# Redesigning a Minibinder Against the Exodeoxyribonuclease V Alpha Chain, One Design at a Time

The target is the exodeoxyribonuclease V alpha chain from Bacillaceae, possibly a single domain of it.

Target sequence: MRRKKAGGWLLQEQQILALDGRTFIKGVCLAVIFHNEETLYTVVRVRVEETNEAPVEEEVVVTGYFPRLNEGDVYIFYGQFRQHPRFGRQYAASQFRKQLPNTKEGVIHYLSSGLFKGIGKKTAAAIVETLGENAIAAILRDPKALERVPKLTKKKGEAAVRCASRPRRA

Starting minibinder sequence: MILEFERKPDGRFRVVLVYFEDGREREMELEMSRRDFVKFWALVERFNGDMPAVLRAMRRESAAGRLRIRLIAEREQ

A model of the two together, with the target as the first chain:
């Protein structure tokens, strides 16, 4: 554990996204400005949600070689800003990630993986039915959200916080 | 639940995926042509990122000769 907060288990989100030392922009794809089907060269407008770049505008233009991205989806781009003579600053991404949706089944599976005592499939299902498919993020943001989960003991709630705080690549 | 992509200098695509199956974290590194990458991405979209389902479909397509994907590395934790 590199960093704790609010009950000792919250990881700082920017550190999670940049654990390998890369500069990044995480954001919502607002518009696909250009996409070449043959080369996959793509230009998109992105609303910035998180970044370790500075200074950064609320919206940036990202370029790179991507499949056709979906408006509304969240991506993490790894790259650097470049100055375009005609179009201004653009973020040239050499790599990108798609933030995969957490299905209810996937979150249940993760929480009940057996890595922490006290969380079985039934308990994990109760947490997910109450908090939704974003249960892990909800627990990290506010561990008190677990108080809404029916029949969750304090010991199991503490185990769920530890499980949600575990470093993940997904 | 990570799906990371990079175009290599030779034009091929490197894909790293990290997902959970059977209570274990699995990591795979794949390599494919640009054309096969578009097909792979379509599977990711079709199955809404359910990686076990994507990989089963990928294996079926590969067996049928419609997809060529090279497994570079695989780890389990």

Both the structures and the effects on binding described here are computed estimates, and none has been tested by experiment.

## 1. Ile2→Leu and Glu4→Arg

The first design changed two neighbors on the binder's first strand, Ile2→Leu and Glu4→Arg, and predicted binding was strongly reduced. In the parent sequence, Ile2 packed against the target's Arg97, while Glu4 formed salt bridges with the target's Arg22 and Arg97. With both mutations in place, the model no longer settled on a reliable placement, so the new contacts cannot be read. A likely factor is charge: Arg4 would put a positive group where the target already presents two. The mutations were made together, however, so the share of each is unknown. The parent sequence stayed as it was.

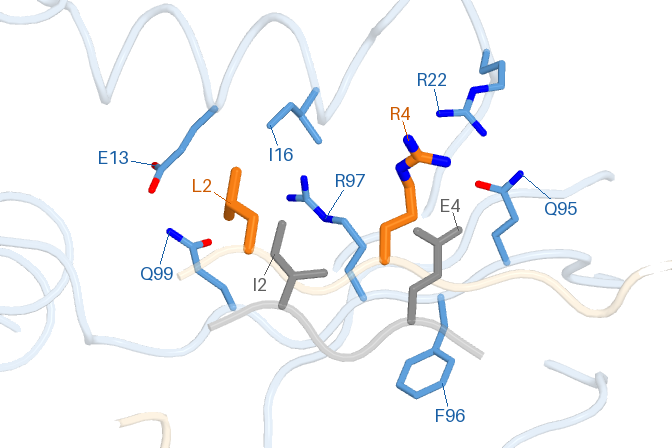
Close-up of Ile2→Leu and Glu4→Arg, with the old side chains in gray, the new ones in orange and target residues including Arg22, Gln95 and Arg97 in blue. Each close-up shows one of several predicted models, with close polar atoms joined by dashes; a bond that most other predictions lack is treated as absent in the text.

## 2. Glu6→Lys

Next came a single mutation on the same strand, Glu6→Lys. Predicted binding was reduced, though less severely than in the first design. Glu6 lay against the target's Gln95, and Lys6 did the same after a shift in the pose. The mutation reverses the charge at this position, but no charged partner was seen for either side chain, so the contacts do not explain the loss. Glu6 was kept.

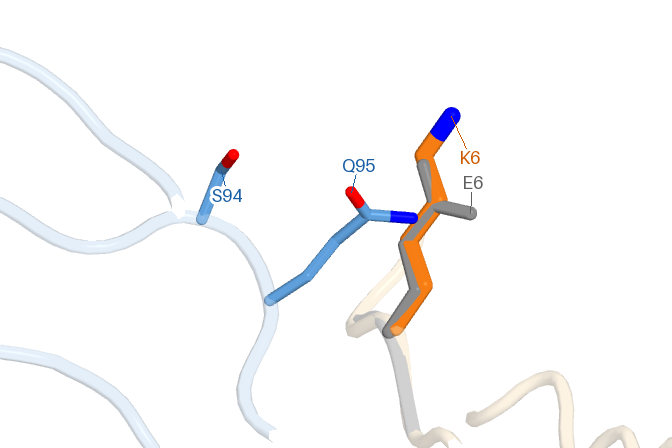
Close-up of Glu6→Lys beside the target's Ser94 and Gln95, with the old binder laid onto the new pose.

## 3. Glu25→Tyr

This design carried Glu25→Tyr, on the binder's third strand, and its predicted binding was essentially unchanged. Glu25 had no lasting contact with the target. Tyr25 found some: its side chain hydrogen-bonded to the backbone of the target's Gly106 and packed against His109. The pose shifted, and the binder's Phe20 also came to rest on those two residues. These additions brought no predicted gain, and the contacts alone do not say why. The parent sequence was not replaced.

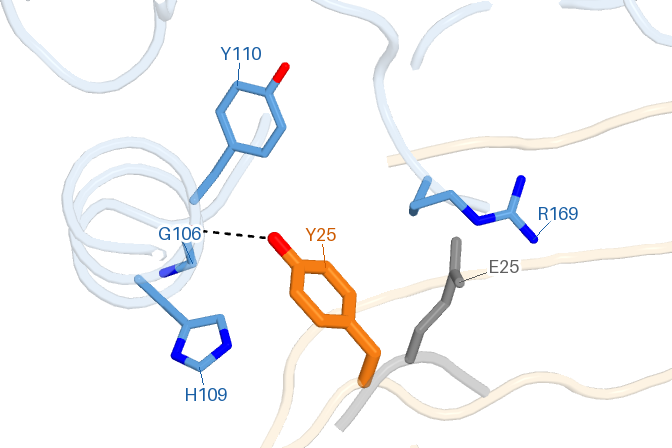
Close-up of Glu25→Tyr near the target's Gly106, His109, Tyr110 and Arg169.

## 4. Phe13→Met and Phe20→Val

Two aromatic residues on the second strand were replaced together, Phe13→Met and Phe20→Val, and the pair was predicted to destabilize the complex strongly. Phe13 had packed against the target's Leu40, whereas Phe20 made only slight contact with His109 and Arg166. Neither replacement held a lasting contact with the target, and the pose moved. Losing the broad, nonpolar surface of Phe13 beside Leu40 is a plausible cause, but the design does not separate the two mutations. Both phenylalanines remained.

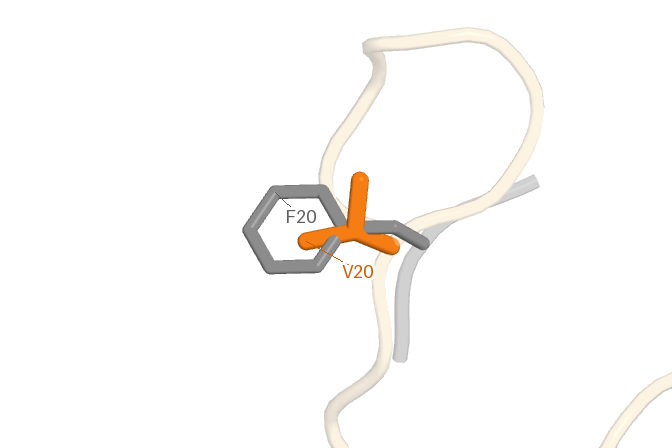
Close-up of Phe20→Val, with the old binder laid onto the new pose and no target residue near enough to be drawn.

## 5. Arg7→Leu

At the end of the first strand, Arg7→Leu left predicted binding about the same. Arg7 packed against the target's Tyr65, and so did Leu7, which suggests that a nonpolar side chain can stand in for the arginine beside this aromatic ring. The pose shifted elsewhere: the binder's Arg34 swapped its hydrogen bond to the backbone of the target's Glu38 for one to the backbone of Thr39, and it no longer packed against Glu38 or Leu40. With no predicted gain, Arg7 stayed in the parent sequence.

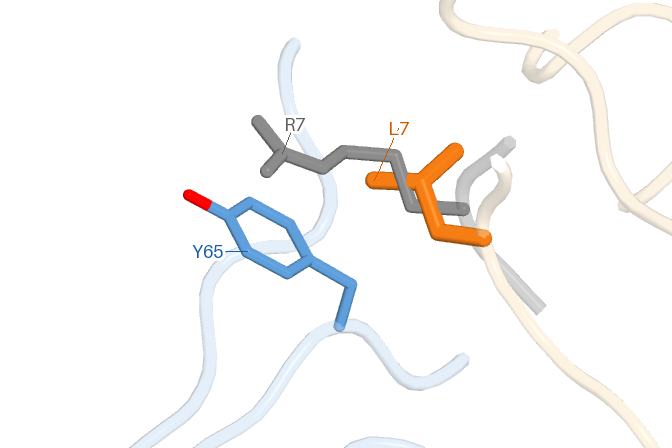
Close-up of Arg7→Leu beside the target's Tyr65.

## 6. Arg7→Ile and Val18→Tyr

Position 7 was changed again, this time as Arg7→Ile together with Val18→Tyr on the second strand. Predicted binding was strongly reduced. Arg7 had its contact with the target's Tyr65, while Val18 had no lasting contact at all. The model gave no dependable placement for the double mutant, so there is no new interface to compare. Leu7 had been tolerated on its own, but that does not clear Ile7 or convict Tyr18. The cause stays open, and neither mutation was kept.

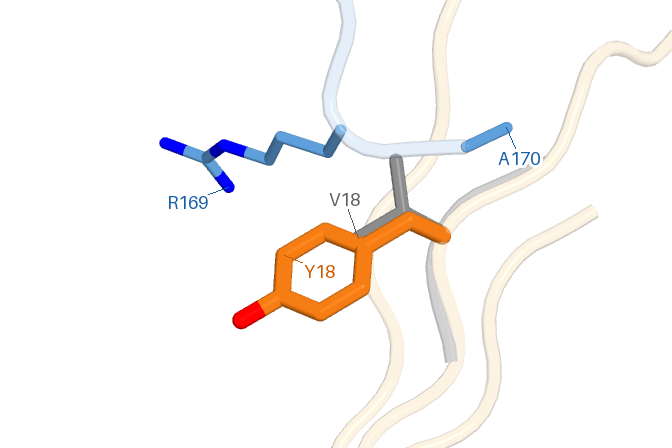
Close-up of Val18→Tyr near the target's Arg169 and Ala170, with the variant laid onto the earlier design's pose.

## 7. Phe5→Val

In the middle of the first strand, Phe5→Val gave a large improvement in predicted binding. Phe5 and Val5 made the same listed contacts: a backbone-to-backbone hydrogen bond with the target's Phe96, and side-chain packing against that same residue. The pose shifted, but the contacts do not account for so large an effect. One possibility is that the smaller, nonaromatic side chain fits more easily against Phe96. Val5 was carried forward, making this design the new parent sequence.

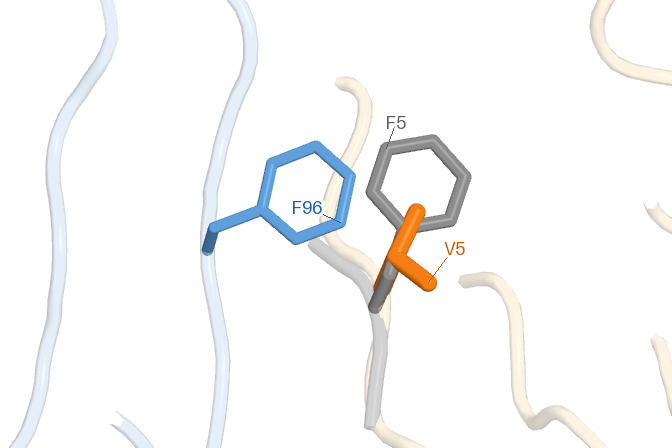
Close-up of Phe5→Val beside the target's Phe96.

## 8. Ile2→Glu and Phe37→Arg

Built on the Val5 parent, this design combined Ile2→Glu on the first strand with Phe37→Arg on the helix, and predicted binding was strongly reduced. Ile2 had packed against the target's Arg97, and Phe37 against Leu40 and Pro67. No trustworthy placement came out of the model for the variant. Exchanging a nonpolar ring for a charged side chain beside Leu40 and Pro67 probably hurt, although the effect of Glu2 cannot be separated from it. The parent sequence was retained.

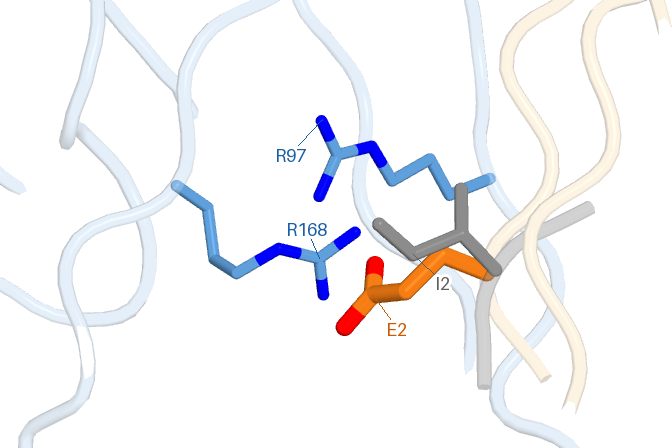
Close-up of Ile2→Glu near the target's Arg97 and Arg168, with the variant laid onto the earlier design's pose.

## 9. Leu3→His and Val5→Leu

Two first-strand mutations, Leu3→His and Val5→Leu, together left predicted binding about where it was. Both positions kept their backbone-to-backbone hydrogen bonds, with the target's Lys98 and Phe96 respectively. His3 gave up packing against Leu100 but added a side-chain hydrogen bond to the backbone of Lys98. Leu5 reached Phe66 and Pro67 as well as Phe96. Against that, the shifted pose cost the binder's Glu4 its salt bridge with Arg22 and Ile2 its contact with Arg97. Gains and losses may have roughly offset each other. Leu3 and Val5 stayed.

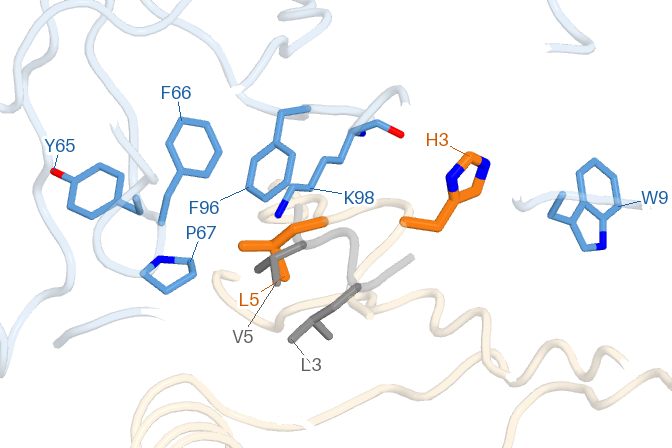
Close-up of Leu3→His and Val5→Leu near target residues including Tyr65, Phe66, Pro67, Phe96 and Lys98, with the old binder laid onto the new pose.

## 10. Arg7→His and Gly49→Ile

This design paired Arg7→His on the first strand with Gly49→Ile in the loop after the helix, and predicted binding was improved. His7 still packed against the target's Tyr65, now with a backbone-to-backbone hydrogen bond to Ser94. Gly49 had only grazed Leu100, whereas Ile49 packed against it, as expected when a nonpolar side chain is added next to another. The binder's Phe13 also gained contact with Tyr65, while Leu3 lost its contact with Leu100. The two mutations were not tested apart, so the gain belongs to the pair. Both were carried forward, and the parent sequence now held Val5, His7 and Ile49.

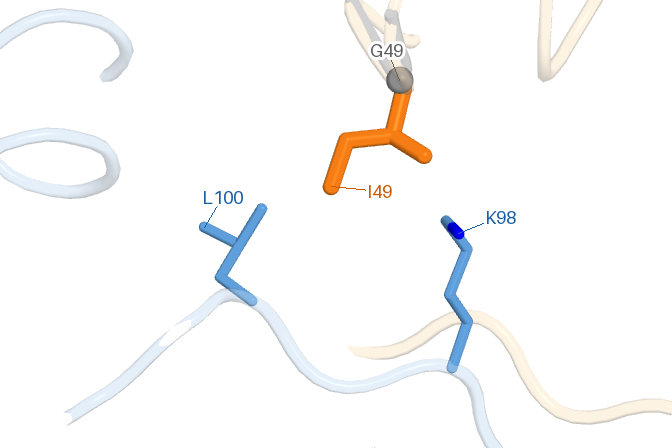
Close-up of Gly49→Ile near the target's Lys98 and Leu100, with the old binder laid onto the new pose.

## 11. His7→Glu and Asn48→Gln

With His7→Glu and Asn48→Gln, predicted binding was strongly reduced. Glu7 kept the contacts of His7, both the packing against the target's Tyr65 and the backbone hydrogen bond with Ser94. At position 48, in the loop, the hydrogen bond from Asn48 to Tyr110 disappeared, and the longer Gln48 made only slight contact with Tyr110 and Leu115. The pose shift also cost Arg34 its hydrogen bond to the backbone of Glu38, and Trp41 its packing against Phe96 and Lys98. These losses fit the outcome, but they cannot be assigned to either mutation. His7 and Asn48 were kept.

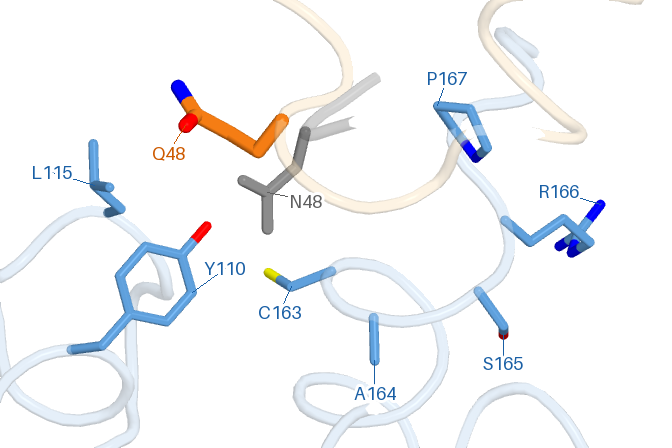
Close-up of Asn48→Gln near target residues including Tyr110, Leu115, Arg166 and Pro167.

## 12. Arg34→Ala and Glu45→Gln

Two helix positions changed here, Arg34→Ala and Glu45→Gln, and the pair was predicted to destabilize the complex strongly. Arg34 had hydrogen-bonded to the backbone of the target's Glu38 and packed against Glu38, Thr39 and Leu40. The short Ala34 kept only a slight touch on Leu40. Gln45 retained the hydrogen bond to Asn70 but, being uncharged, lost the salt bridge Glu45 had made with Lys98. Either loss could matter, and the design does not weigh one against the other. The parent sequence was unchanged.

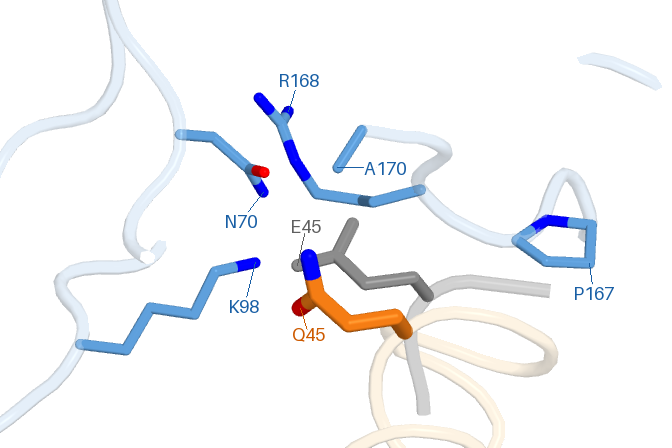
Close-up of Glu45→Gln near target residues including Asn70, Lys98 and Pro167.

## 13. Leu3→Phe

A single first-strand mutation, Leu3→Phe, strongly reduced predicted binding. Phe3 reproduced both contacts of Leu3 with the target's Lys98, the backbone-to-backbone hydrogen bond and the side-chain packing. The one listed loss was elsewhere, where Ile2 no longer packed against Arg97 after the pose shifted. The extra bulk of Phe3 may be hard to accommodate, but the contacts only hint at this. Leu3 was kept.

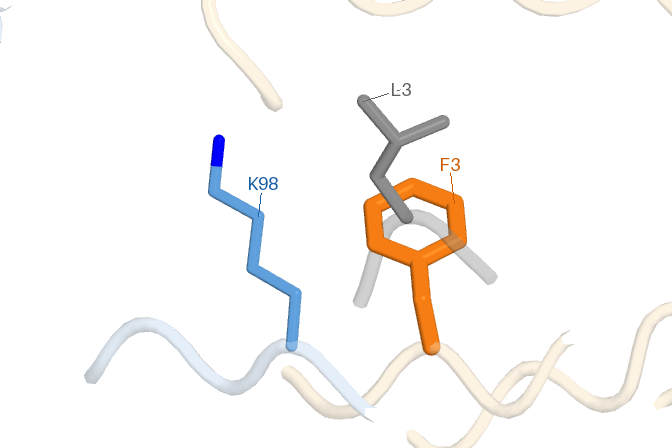
Close-up of Leu3→Phe beside the target's Lys98.

## 14. Val5→Glu and Glu25→Phe

This design joined Val5→Glu on the first strand to Glu25→Phe on the third, and predicted binding was strongly reduced. Glu5 kept both the backbone hydrogen bond with the target's Phe96 and the packing against it. Position 25 had no lasting target contact before or after. A charged side chain is a poor match for the nonpolar ring of Phe96, which may explain part of the loss, though Phe25 cannot be ruled out as a contributor. Neither mutation was adopted.

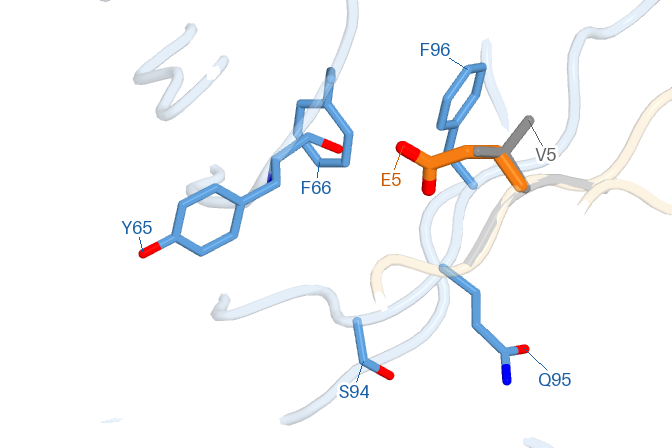
Close-up of Val5→Glu near target residues including Tyr65, Phe66, Gln95 and Phe96, with the old binder laid onto the new pose.

## 15. Phe37→Arg and Arg46→Val

Phe37→Arg returned, now alongside Arg46→Val further down the helix, and predicted binding was again strongly reduced. Phe37 had packed against the target's Leu40 and Pro67, while Arg46 only brushed Arg166 and Pro167. As in the earlier design with Arg37, the model found no reliable placement. A charged residue in place of a nonpolar ring is the likelier problem, but Phe37→Arg was never tried alone. The parent sequence stood.

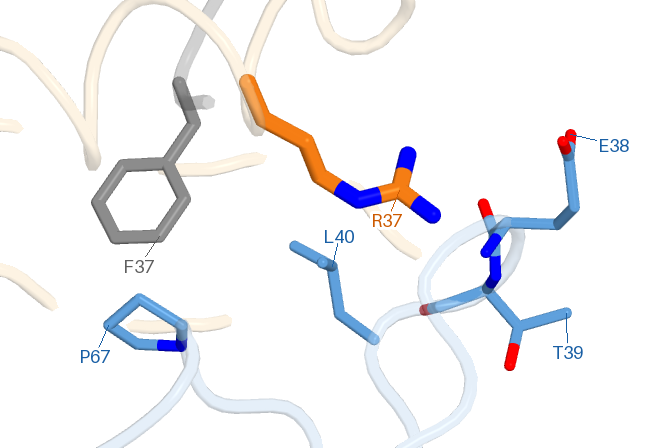
Close-up of Phe37→Arg near the target's Glu38, Thr39, Leu40 and Pro67, with the variant laid onto the earlier design's pose.

## The best design

The best design by these predictions was the one from the tenth round, which differs from the start by Phe5→Val, Arg7→His and Gly49→Ile. Its predicted binding was far better than that of the starting minibinder.

Final minibinder sequence: MILEVEHKPDGRFRVVLVYFEDGREREMELEMSRRDFVKFWALVERFNIDMPAVLRAMRRESAAGRLRIRLIAEREQ

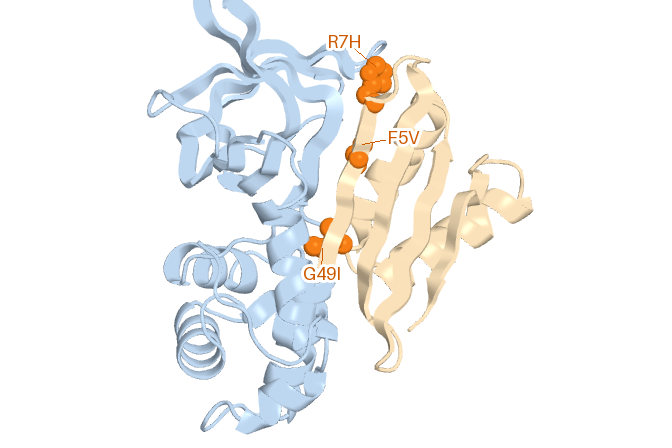
The whole final complex, with the target in pale blue, the binder in pale orange and the side chains at positions 5, 7 and 49 as orange spheres.

## What this target wants from a binder

The predictions favor a binder whose first strand pairs with the target's strand at Ser94 to Lys98, with a helix covering Leu40, Pro67 and Lys98. On that strand, position 5 wants a modest aliphatic residue against Phe96. Valine was clearly favored over phenylalanine, leucine was tolerated alongside His3, and glutamate appeared in a design that fared much worse. Position 3 suits leucine, and phenylalanine there is best avoided. Position 4 favors a negative charge facing Arg22 and Arg97, although the reversed charge was tested only with a second mutation. Glutamate is also preferred over lysine at position 6, for reasons the contacts leave unclear. Next to Tyr65, position 7 accepted leucine, and histidine was part of an improved pair.

On the second strand and the helix, the predictions favor keeping Phe13 and Phe37 as nonpolar surfaces near Leu40, Arg34 for its hydrogen bond to the backbone of Glu38, and Glu45 for its salt bridge with Lys98. In the loop, Asn48 can hydrogen-bond to Tyr110, and Ile49 offers a nonpolar contact for Leu100. The evidence at all six of these positions comes from paired mutations, so it is suggestive rather than settled.

Two cautions follow. Placing charge against the nonpolar patches at Leu40, Pro67 and Phe96 went with large predicted losses each time. And new contacts are not enough by themselves: Tyr25 gained several without improving predicted binding, while Val5 brought a large predicted gain with the same listed contacts as Phe5.